Nanobody variants against a bacterial HicB-like antitoxin

The target was a bacterial protein containing a HicB-like antitoxin domain.

Target sequence: MKTLNDYMKMSYRMEIVEDKDEGGYVVSYPDLPGCITCGKTIEDAVVNAVDAKKAWIEAALEEGIEIHEPDNLEDYLQMSSTFLHC

Starting nanobody (both chains numbered sequentially): EVQLVESGGGVVQPGGSLRLSCAASGFTFSDAFMYWYRQAAGIERELIASITSSGRPIYVDSVKGRFTISRDNSENTMYLQMNSLRAEDTGLYYCAAMEMVNSRASFYWGQGTLVTVSS

Backbone model:
Amino acid sequence: MKTLNDYMKMSYRMEIVEDKDEGGYVVSYPDLPGCITCGKTIEDAVVNAVDAKKAWIEAALEEGIEIHEPDNLEDYLQMSSTFLHC
Amino acid sequence: EVQLVESGGGVVQPGGSLRLSCAASGFTFSDAFMYWYRQAAGIERELIASITSSGRPIYVDSVKGRFTISRDNSENTMYLQMNSLRAEDTGLYYCAAMEMVNSRASFYWGQGTLVTVSS
Repeated sequence: MKTLNDYMKMSYRMEIVEDKDEGGYVVSYPDLPGCITCGKTIEDAVVNAVDAKKAWIEAALEEGIEIHEPDNLEDYLQMSSTFLHC
Repeated sequence: EVQLVESGGGVVQPGGSLRLSCAASGFTFSDAFMYWYRQAAGIERELIASITSSGRPIYVDSVKGRFTISRDNSENTMYLQMNSLRAEDTGLYYCAAMEMVNSRASFYWGQGTLVTVSS
């Protein structure tokens, strides 16, 4: 059985979208449905998102809810032929 | 103590309507993102709708046009209006919340309310 720490080590993809209507940035984790948060800057939004991931997984573990695992980073990069440099 | 208490579930005919409520307490409701999930027997719990703290709704494709999520911050209550119900909508419906306080997130689950769509 995997622990919170095991999941926190996994490479969950973040999606960051600027909210032009209300300002700031929205961050979600496609593989953790409902793990969504925001921040006024990209930096704040990412910091909030990392904490939200922990909170979401903790709550899922407490309720015995299945937690999807992401593709490992190498497999993700291999599958994305249009992946941009970071 | 945080509580999310769902109500409004029941038995309904296909094509019918139900309105679910989620009464919240123990956190700052107006700052939280709120969610509806559902879980049919033998299936993992799935997100079906969410609503931002500012009231912007988001839906999965299977419920778009049939379900409407809303919130009333003065009553600390979130709603799900479910129209044109189908047998495959049968399941436990869970309210959930993500609260952010001082850059510290907390996620809460409700207990669920049962919706049965049967002829």

All structures here were modeled, so every effect on binding is a prediction rather than a measurement.

The first variant carried F107L in CDR3, and its predicted effect on affinity was severely detrimental. In the parent, meaning the best design so far, F107 lay against the target's helical residues A55, W56 and A59. With leucine, no reliable bound arrangement emerged, suggesting that this nonpolar patch needed the broad face of a ring.

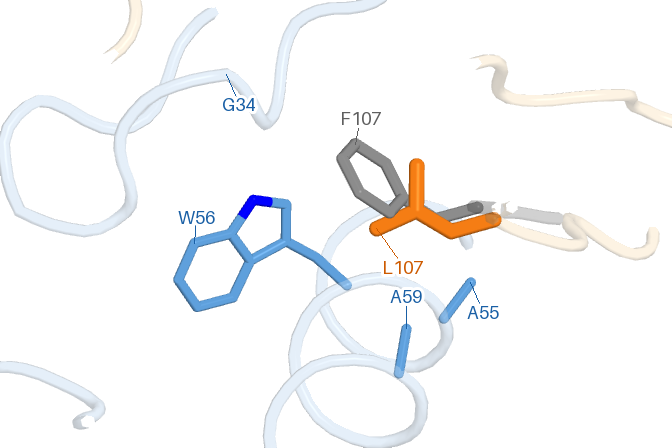
F107L near target G34, A55, W56 and A59, with the old side chain gray, the new one orange and target residues blue. Dashes in these pictures mark polar contacts in a single prediction; a bond that most other predictions lack is treated as absent in the text.

With S50V in CDR2 and F107Y, the nanobody was predicted to bind more loosely. Binder position 50 only grazed target I36 either way. The tyrosine touched target A52 in place of A59, and binder Y37 lost its hydrogen bond to target W56. The added hydroxyl may have shifted the fit, though neither swap was tested alone.

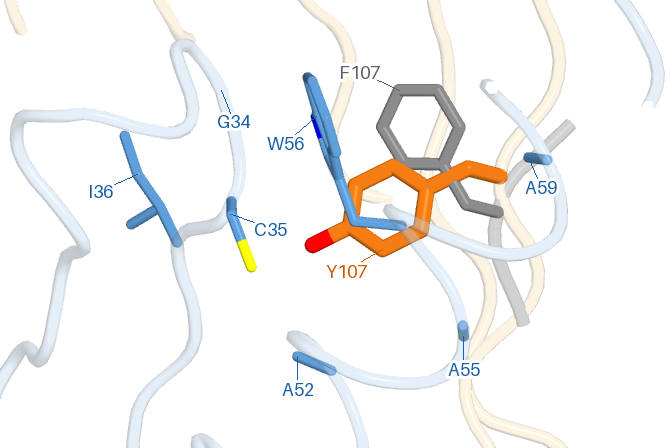
F107Y with target G34, C35, I36, A52, A55, W56 and A59.

For the variant carrying M98W in CDR3, modeled association was strongly disfavored relative to the parent. The methionine had nestled among target C35, A52 and W56, between a strand and a helix. The variant could not be placed with confidence, probably because the rigid indole was too large for that space.

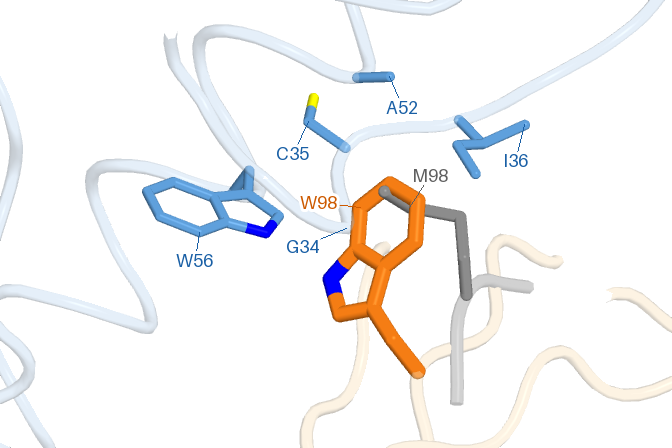
M98W with target G34, C35, I36, A52 and W56.

The expected effect of pairing F33P in CDR1 with M100F in CDR3 was a large loss of affinity. Binder F33 had covered target I36 and C38, whereas proline only brushed I36. Binder position 100 moved from target N48 to A52, and binder A105 lost its backbone hydrogen bond to target D51. Either swap could have contributed.

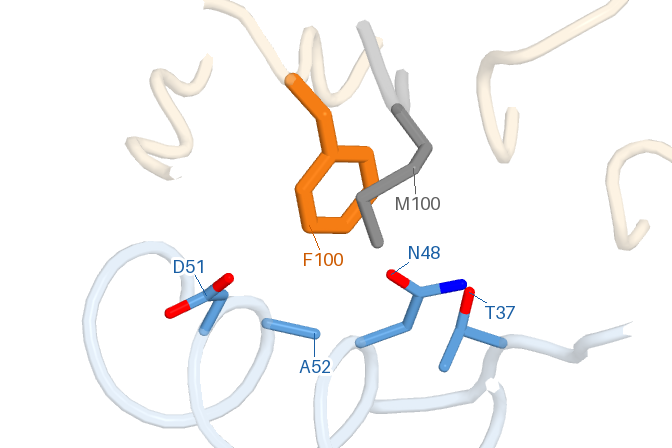
M100F with target T37, N48, D51 and A52.

With S53K in CDR2 and M100Q, the nanobody was predicted to bind more tightly. Position 53 had no lasting target contact before or after. Glutamine kept the packing against target N48 and added hydrogen bonds to its backbone and to target T37, while binder S103 also bonded to N48. These polar contacts may explain the gain, but the swaps were not separated. Both were carried forward.

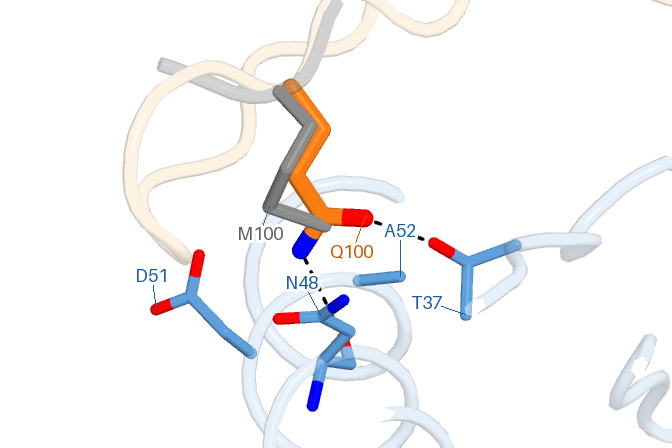
M100Q with target T37, N48, D51 and A52.

For the variant carrying Y35L in CDR1, computed association was favored over the new parent. Leucine gave up the tyrosine's hydrogen bond to the backbone of target G34 but still rested on that residue, and binder L47 gained contact with it. A smaller nonpolar side chain may have let this target loop settle more snugly. The swap was kept.

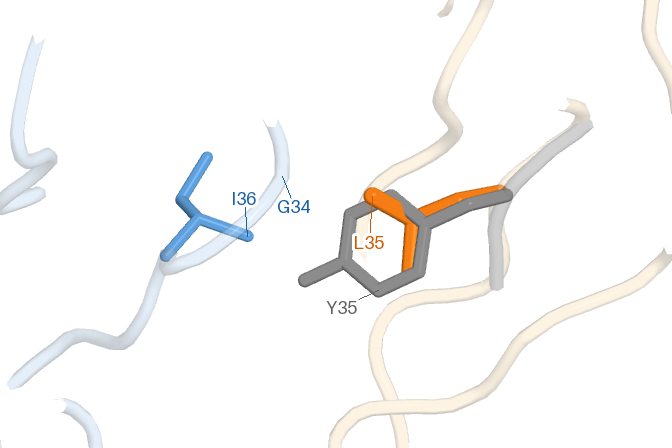
Y35L with target G34 and I36.

The predicted effect of F33P alone was severely detrimental. The parent's phenylalanine spanned target I36, T37 and C38, and the proline variant had no convincing placement. Proline removes both the ring and a backbone NH, so it may have uncovered the target strand and distorted CDR1.

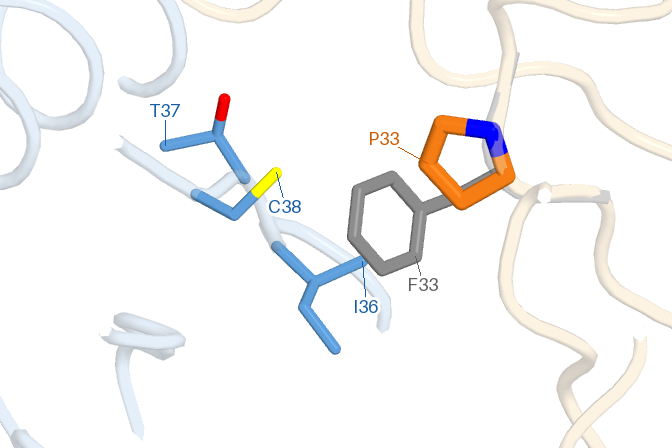
F33P laid onto the parent's pose, with target I36, T37 and C38.

With A105D in CDR3, the nanobody was expected to bind far more loosely. Alanine had sat against target D51 and A52, its backbone hydrogen-bonded to D51. Aspartate bonded to the backbone of A52 but lost D51, and binder Q100 stopped packing against target N48. Repulsion between the two carboxylates was a likely cause.

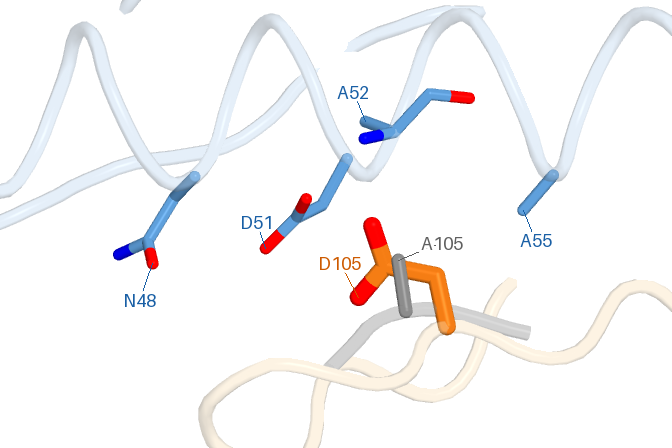
A105D with target N48, D51, A52 and A55.

For the variant carrying F33Y and Q100F, modeled association was strongly disfavored. Tyrosine kept target I36 and C38, and the new phenylalanine still touched target N48. Both positions, however, let go of target T37, with 33 losing its packing and 100 its hydrogen bond. The cost could not be assigned to either swap alone.

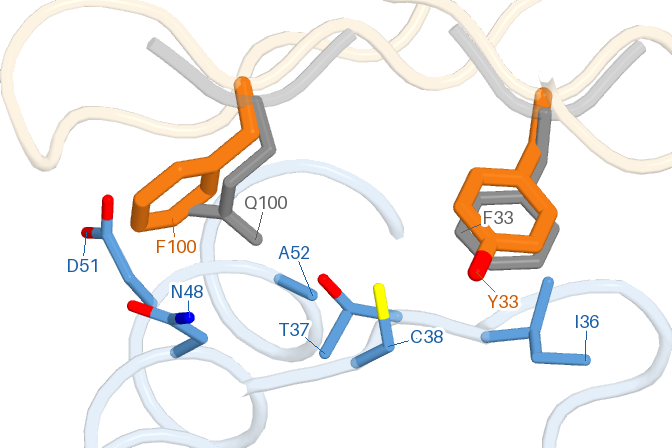
F33Y and Q100F with target I36, T37, C38, N48, D51 and A52.

From Q100R, no real effect on affinity was expected. Arginine kept the contact with target N48 but dropped the hydrogen bond to target T37. That bond therefore seemed dispensable, at least with a long, flexible polar side chain in place. The parent retained glutamine.

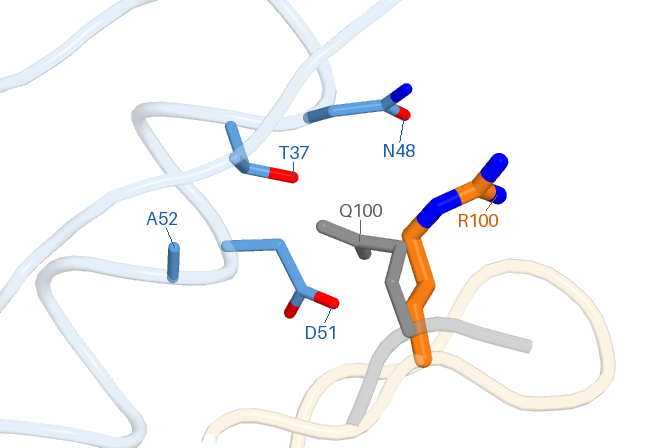
Q100R with target T37, N48, D51 and A52.

With R104D in CDR3, the nanobody was predicted to bind much like the parent. Arginine had only skimmed target D51, and aspartate made no stable contact. Binder A105 lost its backbone hydrogen bond to D51 at no evident cost. Position 104 was probably too peripheral for its charge to matter much, and the swap was not adopted.

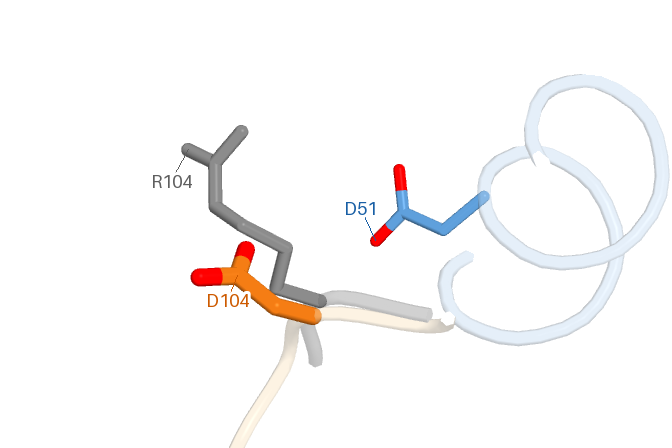
R104D with target D51.

For the variant carrying F33L and the CDR2 swap R56K, computed association was heavily disfavored. In the parent, F33 covered target I36 through C38, and R56 formed salt bridges with target D19, D21 and E22. No trustworthy complex emerged to show what changed. Leucine offers less surface than phenylalanine, and lysine spans several carboxylates less readily than arginine, so both may have hurt.

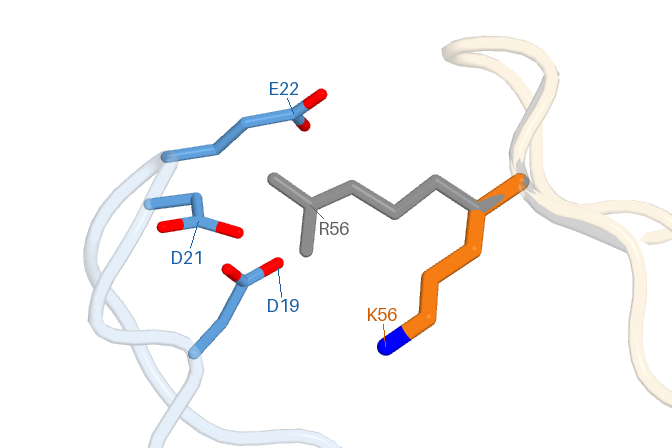
R56K laid onto the parent's pose, with target D19, D21 and E22.

The modeled effect of S54R in CDR2 together with F107I was a steep drop in affinity. Binder S54 had hydrogen-bonded to target E22, and F107 had rested on the target helix. The variant found no dependable binding position. Loss of the ring would fit the F107L result, though the arginine may also have played a part.

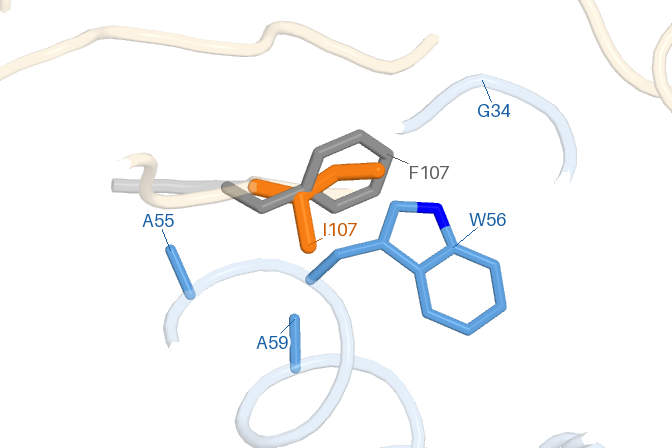
F107I laid onto the parent's pose, with target G34, A55, W56 and A59.

With R104K and F107W, the nanobody was predicted to bind more loosely. Lysine, like arginine, hardly reached target D51. Tryptophan kept target A55, W56 and A59 and added G34, but binder M98 lost target C35 and W56, and binder Y37 lost its packing against target P33. The larger ring may have crowded its neighbors out of their contacts.

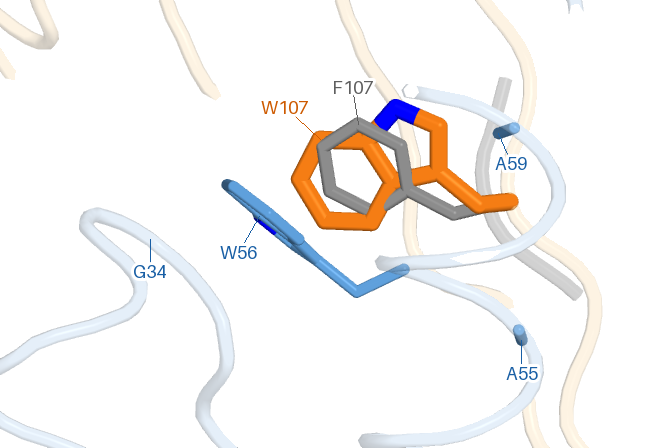
F107W with target G34, A55, W56 and A59.

For the variant carrying L35K and M98L, predicted association was strongly disfavored. Lysine stayed against target G34 and hydrogen-bonded to its backbone. Binder L98 kept target A52 but lost C35 and W56, and binder F33 lost target I36. Leucine's shorter reach, a partly buried charge at 35, or both could have been responsible.

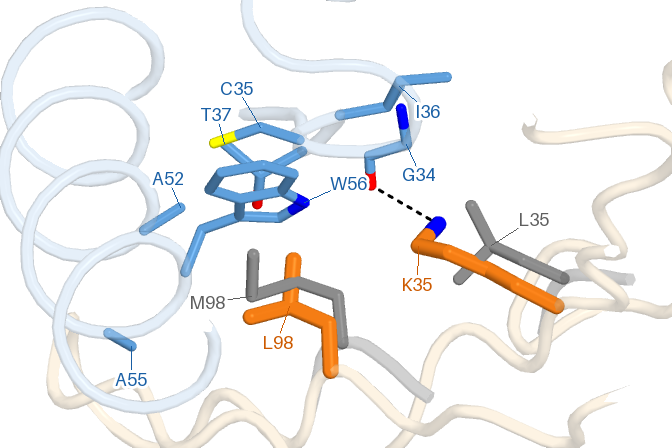
M98L and L35K with target G34, C35, I36, T37, A52, A55 and W56.

The predicted effect of T52L and S54M, both in CDR2, was beneficial. Threonine had made no consistent contact, whereas leucine lay against target E22, V26 and I36. Methionine packed along target D21 and E22, with a backbone hydrogen bond to E22 replacing the serine's bond. Binder K53 gained its own backbone bond to E22 and touched target C38. Binder R56 gained packing against target D19 but lost its salt bridge to E22, and binder Y37 lost its packing against target P33. The broader CDR2 contact probably outweighed these losses, and the swaps were kept as a pair.

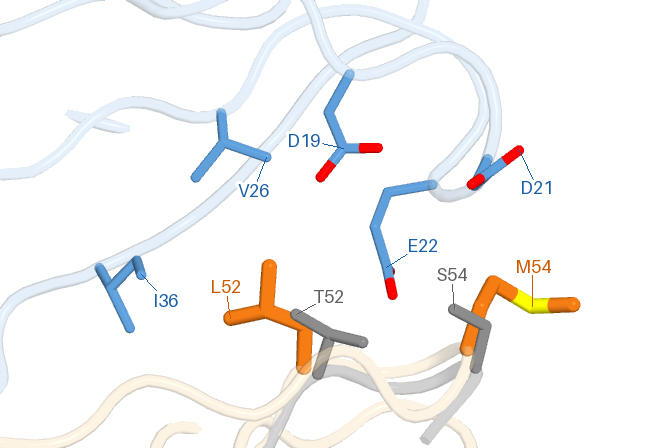
T52L and S54M with target D19, D21, E22, V26 and I36.

The best design overall carried Y35L, T52L, S53K, S54M and M100Q. It was predicted to bind far better than the starting nanobody, with a confidently modeled interface.

Final sequence: EVQLVESGGGVVQPGGSLRLSCAASGFTFSDAFMLWYRQAAGIERELIASILKMGRPIYVDSVKGRFTISRDNSENTMYLQMNSLRAEDTGLYYCAAMEQVNSRASFYWGQGTLVTVSS

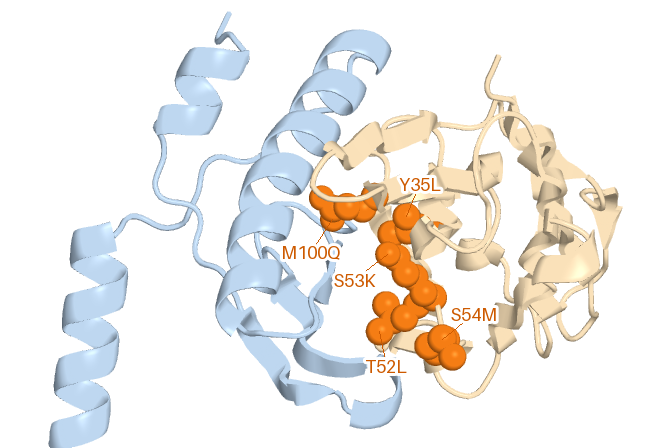
The whole final complex, with the target pale blue, the binder pale orange and side chains that differ from the start as orange spheres.

Overall, the predictions favored a closely fitted nonpolar center on the binder: F33 over the target strand from I36 to C38, flexible M98 among target C35, A52 and W56, and F107 on target A55, W56 and A59. Every variant that altered one of these three fared worse, although many carried a second swap. Binder framework residues Y37, E44, R45, L47 and W109 also contacted the target but were never varied.

Around that center, the predictions favored leucine at binder position 35, the nonpolar pair L52 and M54, and a long polar side chain such as glutamine or arginine at 100. The best design also carried K53, kept R56 facing the acidic target residues D19 and D21, and kept small A105 against target D51, while binder position 104 tolerated a charge reversal. The predictions argued against proline at 33, tryptophan at 98, aspartate at 105 and an aliphatic side chain at 107. On the weaker evidence of paired swaps, they also discouraged lysine at 35 or 56, phenylalanine at 100 and larger aromatics at 107.